# Side-chain preferences at a nanobody interface with a DUF2007 protein

The target was a DUF2007 domain-containing protein from Desulfobacca: MNLDDAIVLETFTNYIAAEMTAGLLESEGVEARVVTDDGGGMYPSLRLTLGVRLMVYREDEARAREILAAMAEVPETDEAS

The starting binder was a nanobody (VHH): QVQLVESGGGLVQAGGSLRLSCTASGYKGPALYMAWYRQAPGKERELVAAIDIRGYTYYADSVKGRFTISRDNTKNTVSLQMDSLKPEDTAVYYCNAFLYIPESSRIEDFWGQGTQVTVSS

This is the structural model for those sequences.
Amino acid sequence: MNLDDAIVLETFTNYIAAEMTAGLLESEGVEARVVTDDGGGMYPSLRLTLGVRLMVYREDEARAREILAAMAEVPETDEAS
Amino acid sequence: QVQLVESGGGLVQAGGSLRLSCTASGYKGPALYMAWYRQAPGKERELVAAIDIRGYTYYADSVKGRFTISRDNTKNTVSLQMDSLKPEDTAVYYCNAFLYIPESSRIEDFWGQGTQVTVSS
């Protein structure tokens, strides 16, 4: 992924959650990248301060958000609609 | 309002088993991600196991092969089966979930109050 063409979809404080969400998007055909701002491990505690960022291509933002929203819906009940 | 409620903690002898359970009450959709953390006295809270909505799992090296995380896809319930327990597993275990909140179009994280697990030698 070229990060110049990407936006921050969500920010996490948990690297594993960010990676799992990226995998979820990729399983639906949206390329995603997890980026940390910890200086390549020089300042590990800054990762908790600066966040773990989930990046997608700008053109994919709407689709990515739709995927996450759809997965969070209750598939067997229509009462939320 | 959303609450994460843990259960299943207690006292057990080394080599024994416990099953923890956690339910995200007040939330109708499936959680995108659920996890168990633990914190022993004098130590930092550490990630033990996690599972996402697809069923993909993560385990800390210290628990691989002994602990199994699972979730009920029709409920917001996550469980942690803990087998071959050791005194080193003694800690407060916390449930964590990342939930999509339609009103804000954001993912938010939630934490339970914790349940004590004590493993005696």

The site combined a largely nonpolar helical surface on the target (I16, A17, M20, L24, L68, A69, M71 and A72) with strand residues E10 and F12 and loop residue N14. Both chains are numbered sequentially, without an antibody numbering scheme. All structures and effects came from computation rather than experiment. Each design was built on and compared with the reference, the best sequence up to that point, and all mutations were in the binder.

## The CDRs across the helices and strand

Predicted binding was reduced by Y27→S/L32→Y/I107→T. In the starting binder, Y27 and L32 of CDR1 only grazed the target around A72, while I107 of CDR3 rested on target E10. The mutant could not be placed reliably on the target, so its contacts offered no explanation.

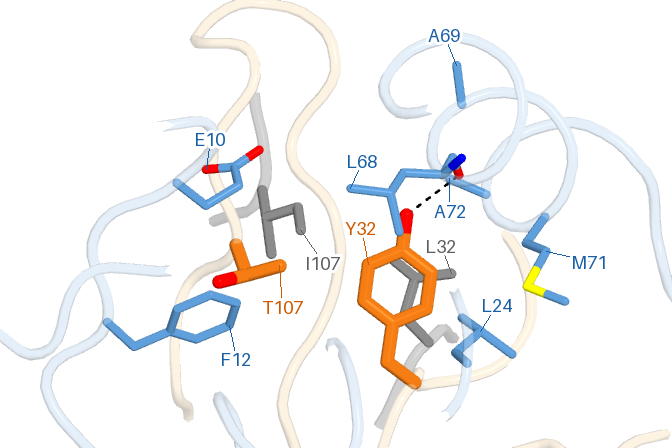
L32→Y and I107→T near target E10, F12, L24, L68 and A72, with old side chains in gray, new ones in orange and target residues in blue. Only one of the repeated predictions is pictured each time, with dashes for its possible hydrogen bonds; the text counts only contacts that most of the models share.

D52→E/I53→V/Y56→F, all in CDR2, left predicted binding essentially unchanged. Glutamate lay against target M20 as aspartate had, and position 56 stayed peripheral. The shorter valine kept target L24 but lost M71, while binder R54 traded its hydrogen bond to the target's G23 backbone for one to S27. These conservative changes appeared tolerable together but were not retained.

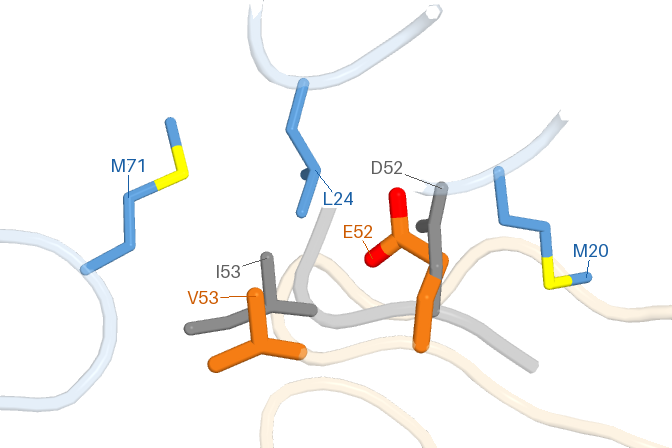
I53→V and D52→E beside target M20, L24 and M71.

G29→K/F98→D/I107→F underperformed in silico. The lysine formed a salt bridge with target E73, and F107 left target E10 for L68 and A72. In CDR3, however, F98 had packed against target F12 and A17, whereas aspartate only brushed F12. Replacing a hydrophobic ring with a charge on this nonpolar patch may have outweighed the gains.

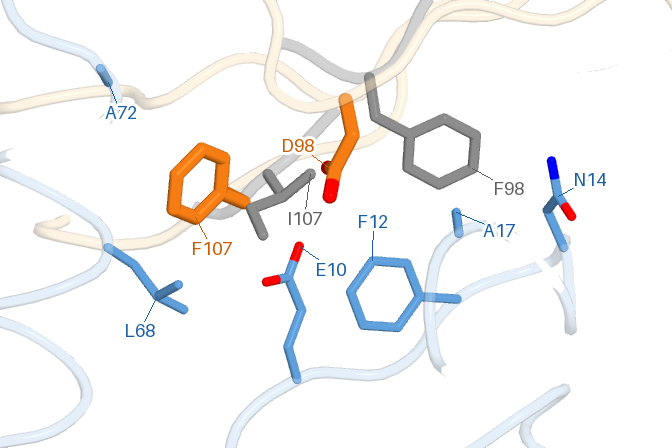
I107→F and F98→D with target E10, F12, A17, L68 and A72.

With I51→V/Y56→H/I107→N, predicted binding was weaker. Both CDR2 positions remained marginal to target M20. N107 hydrogen-bonded to target E10 through its backbone but lacked the packing of isoleucine, and binder Y33 lost M20 while gaining F12. Poorer nonpolar coverage was a possible cause, although no mutation was tested alone.

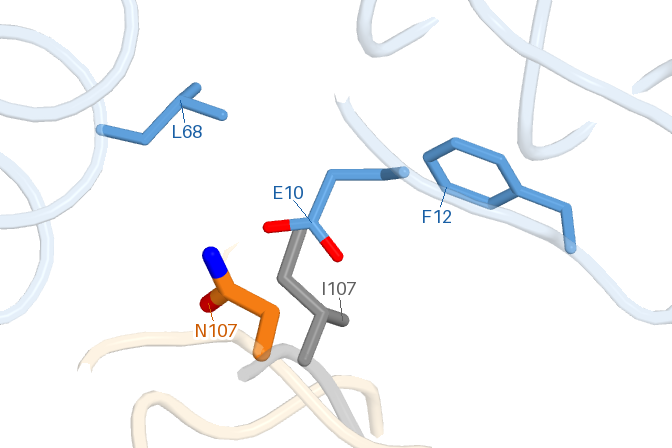
I107→N near target E10, F12 and L68.

## CDR2 and the surface around target M20

Y33→R/D52→G was computed to be strongly unfavorable. Y33 of CDR1 had covered target I16, A17 and M20 and hydrogen-bonded to N14, and D52 had also contacted M20. No dependable complex was obtained. Placing a cation over this nonpolar patch while removing a neighboring side chain plausibly disrupted the center of the interface.

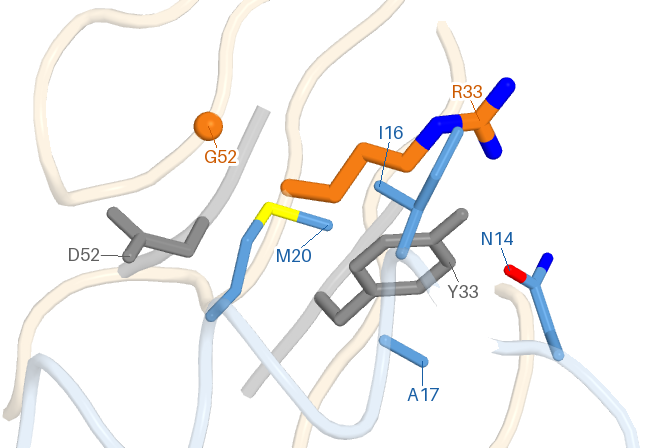
Y33→R and D52→G with target N14, I16, A17 and M20.

A50→I/Y58→F made no appreciable difference to predicted binding. Isoleucine extended position 50 from target M20 to I16 and A17, and phenylalanine kept the tyrosine's contact with target I16 while adding L46. Binder R54 meanwhile lost target G23. There seemed to be room for more hydrophobic bulk, but with no net benefit the reference stayed as it was.

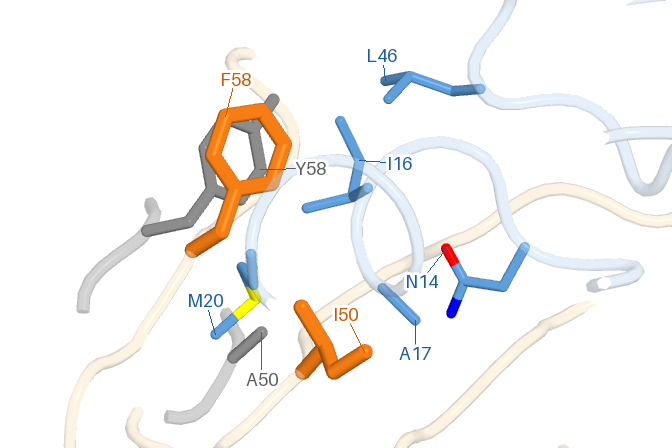
A50→I and Y58→F near target I16, A17, M20 and L46.

D52→Q/I53→L/T57→I was expected to reduce affinity. Glutamine reached target L24 as well as M20, but L53 held only M71, where isoleucine had spanned L24 and M71. Position 57 remained on the margin, and binder R54 again lost target G23. The altered branching at 53 may have fitted less well, though the contacts gave no clear cause.

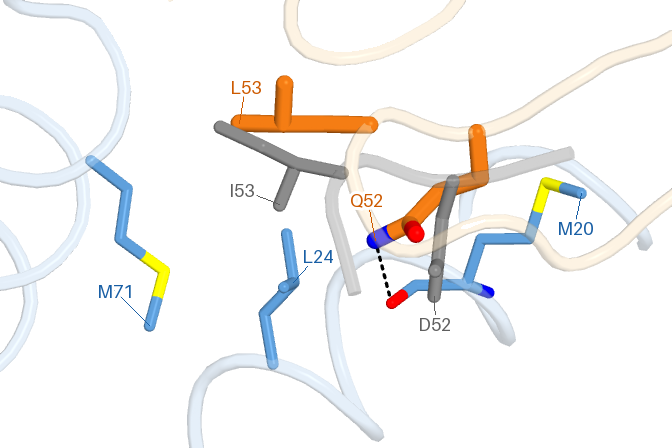
D52→Q and I53→L beside target M20, L24 and M71.

D52→P/Y58→D also underperformed in silico. The original residues had lain against target M20 and I16, respectively, but the mutant's binding mode was uncertain. Proline could have strained CDR2, and aspartate would have been a poor substitute for an aromatic ring beside isoleucine.

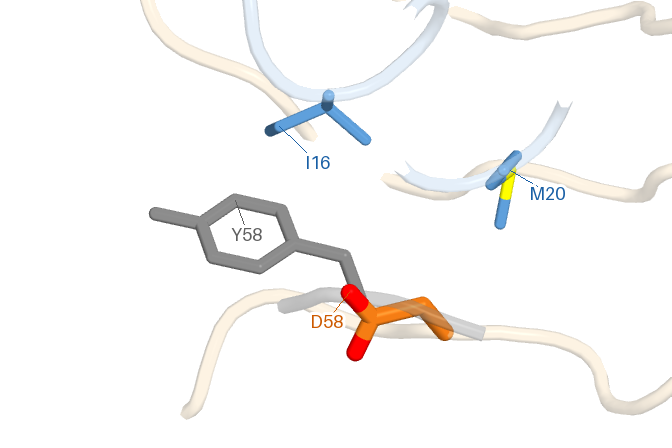
Y58→D near target I16 and M20.

Predicted binding was improved by P30→A/D52→N/Y56→V. In CDR1, alanine kept the proline's contact with target A72 and added a backbone-to-backbone hydrogen bond to it, consistent with alanine having the amide hydrogen that proline lacks. N52 still lay against target M20 and now hydrogen-bonded to its backbone, which a neutral amide can do as a donor. V56 remained peripheral, and binder R54 exchanged target G23 for a salt bridge with E28. Their shares could not be separated, and all three mutations entered the new reference.

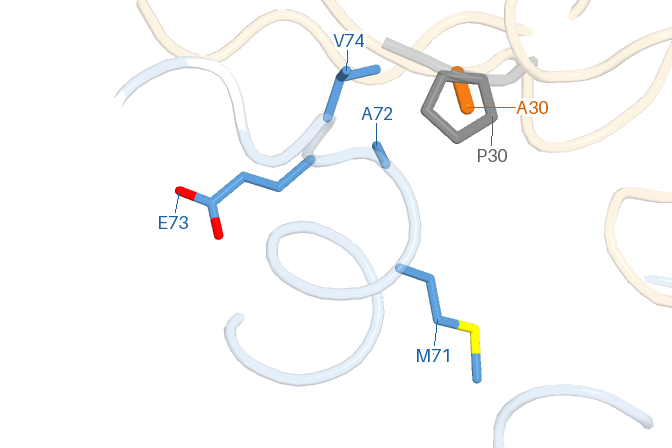
P30→A beside target M71, A72, E73 and V74.

Against this reference, I51→E/N52→T/V56→L was computed to be unfavorable. Leucine made fuller contact with target M20, and threonine touched both M20 and L24, but the asparagine's hydrogen bond disappeared. E51 hardly met the target. Because position 51 usually faces the nanobody core, a charge there may also have unsettled CDR2.

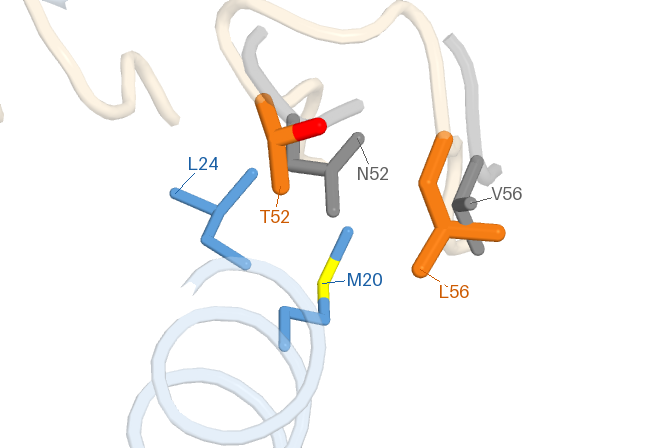
N52→T and V56→L with target M20 and L24.

## The patch around target F12, A17 and T21

Y33→D/Y58→F/I107→Y gave weaker predicted binding. D33 hydrogen-bonded to target T21 and kept A17, but gave up the tyrosine's contacts with I16 and M20. F58 stayed on target I16, while Y107 retained a backbone hydrogen bond to target E10 and shifted its packing from E10 to L68. Binder A50 also lost M20, and N52 lost its hydrogen bond there, suggesting that uncovering this methionine was costly.

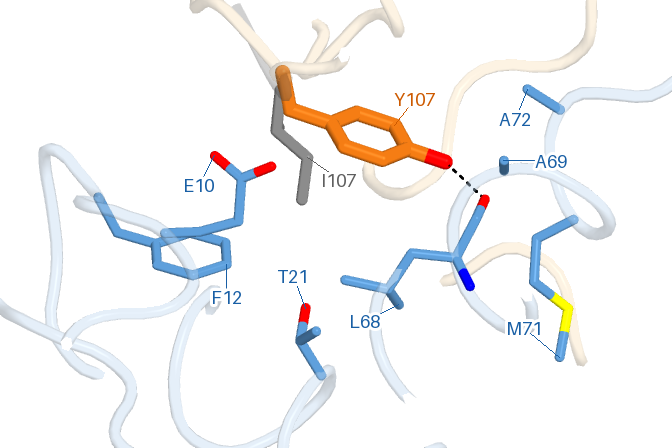
I107→Y near target E10, F12, L68, M71 and A72.

Y33→E/F98→L outperformed the reference in silico. Glutamate, one methylene longer than aspartate, retained contact with both target A17 and M20, losing I16. Leucine kept a hydrophobic contact with target F12 but released A17, and binder Y100 gained target L68. The two smaller side chains may have let the surfaces settle together, although the contacts did not fully explain the gain. Both mutations were carried forward.

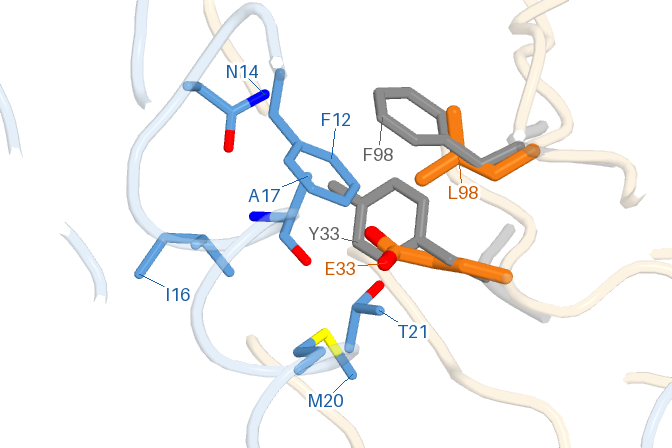
Y33→E and F98→L with target F12, I16, A17, M20 and T21.

Predicted binding was sharply reduced by I51→V/N52→L/S105→Q. In the reference, I51 was peripheral, N52 lay against target M20, and the backbone of S105 in CDR3 hydrogen-bonded to target R65. The mutant had no trustworthy bound structure. Losing the polar side chain at 52 was a possible cause, but the other mutations could not be excluded.

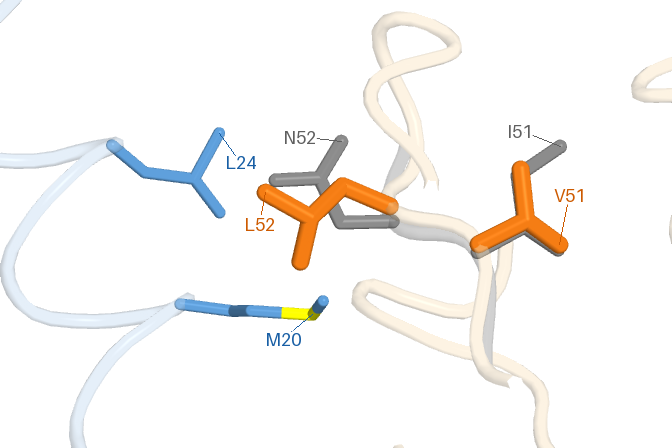
N52→L and I51→V near target M20 and L24.

## Target E10, R65 and the surface around L68

Y58→M/R106→H/I107→L was expected to lower affinity. M58 added target M20 to its I16 contact, and L107 added target F12 and L68 to E10, although binder V56 lost M20. In CDR3, R106 had formed a salt bridge with target E10, which the mostly neutral histidine replaced with a hydrogen bond. The charge pair was perhaps worth more than the added packing, even though it placed R106 near the target's positive R65.

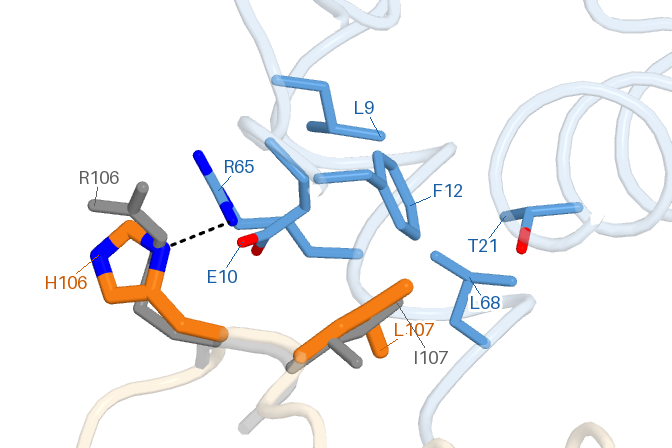
I107→L and R106→H with target E10, F12, R65 and L68.

A30→S/N52→F/R106→Y underperformed by a wide margin in silico. The replaced residues had supplied the backbone bond to target A72, contact with M20 and the salt bridge to E10. No reliable pose emerged. Serine could in principle keep a backbone bond, so the lost charge at 106 and the bulky ring at 52 were the likelier causes.

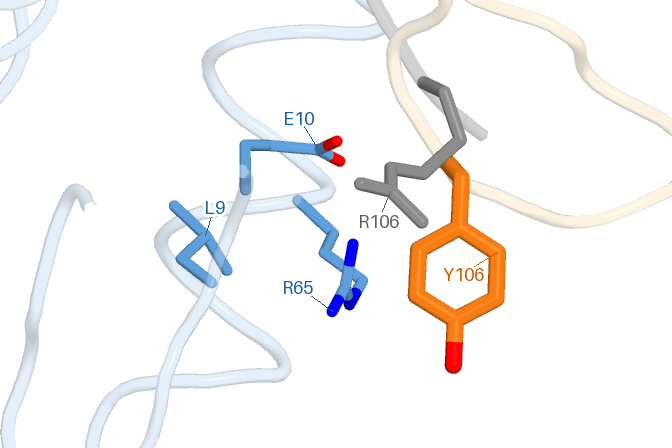
R106→Y near target L9, E10 and R65.

Y100→V/S105→L/D109→E, all in CDR3, gave stronger predicted binding. The compact valine kept the tyrosine's contacts with target L68 and A69 and added A72, suggesting a closer fit to this alanine-rich helical face. L105 packed against target R65, presumably along its aliphatic stem, in place of the serine's backbone hydrogen bond. E109 just reached target T13, whereas aspartate had made no stable contact, and framework Y37 gained packing on target N14. The three mutations were retained together.

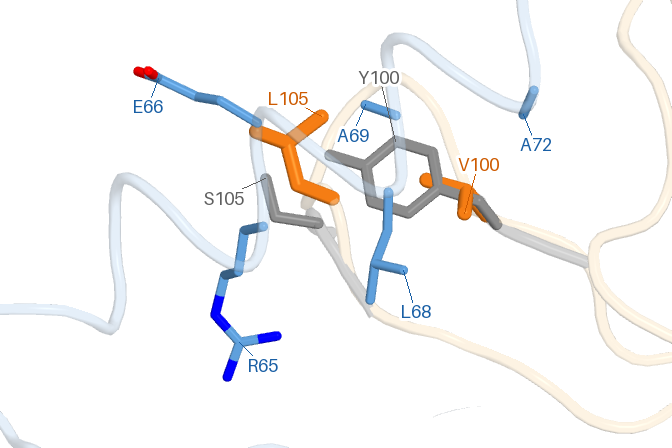
Y100→V and S105→L beside target R65, L68, A69 and A72.

L32→W/Y58→E was computed to be highly unfavorable. Leucine had contacted only target L68, while tryptophan also reached L24, M71 and T21, hydrogen-bonding to the last. Yet binder E33 lost target A17, V56 lost M20 and V100 lost A69, as though the large ring had displaced its neighbors. E58 also abandoned target I16 for M20, bringing a charge onto a nonpolar surface. Either mutation could have caused the decline.

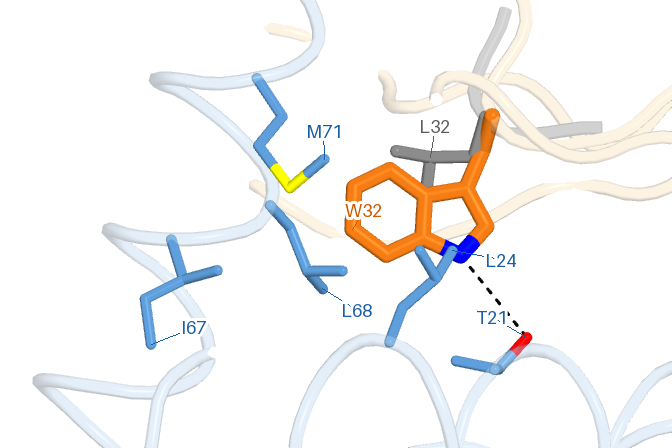
L32→W among target T21, L24, L68 and M71.

## The resulting interface

The best design combined P30→A/Y33→E/D52→N/Y56→V/F98→L/Y100→V/S105→L/D109→E: QVQLVESGGGLVQAGGSLRLSCTASGYKGAALEMAWYRQAPGKERELVAAINIRGVTYYADSVKGRFTISRDNTKNTVSLQMDSLKPEDTAVYYCNALLVIPESLRIEEFWGQGTQVTVSS

Its predicted binding was far stronger than that of the starting nanobody, and its interface was modelled with confidence. Here binder E33 hydrogen-bonded to both the side chain and backbone of target T21, while N52 touched target M20 without its earlier hydrogen bond.

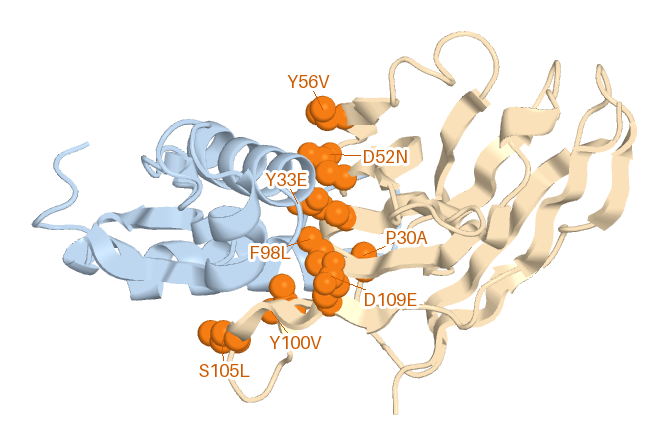
The final complex, with the target in pale blue, the binder in pale orange and side chains that differ from the start as orange spheres.

The predictions favored broad coverage of the target's nonpolar surface, mostly by modest side chains. Binder A50, N52 and V56 surrounded target M20, together with E33, which could both pack there and reach T21. An aromatic residue at binder position 58 suited target I16, and I53 spanned L24 and M71. Aliphatic residues at binder positions 32, 98, 100 and 105 covered target L68, F12, the A69–A72 face and R65, respectively. Polar anchors bordered this surface: the binder's A30 backbone met target A72, R54 met S27 and E28, and R106 and the I107 backbone met E10.

The predictions disfavored designs with aromatic bulk at 32, arginine or aspartate at 33, an acidic residue at 58, aspartate at 98, or a replacement for R106 or I107. At 52, asparagine, aspartate and glutamate were accommodated, whereas designs with leucine, phenylalanine or glycine fared especially poorly. Because mutations always came in groups, these preferences remained inferences, but added contacts alone were no guide to predicted affinity when established packing or the E10 salt bridge was lost.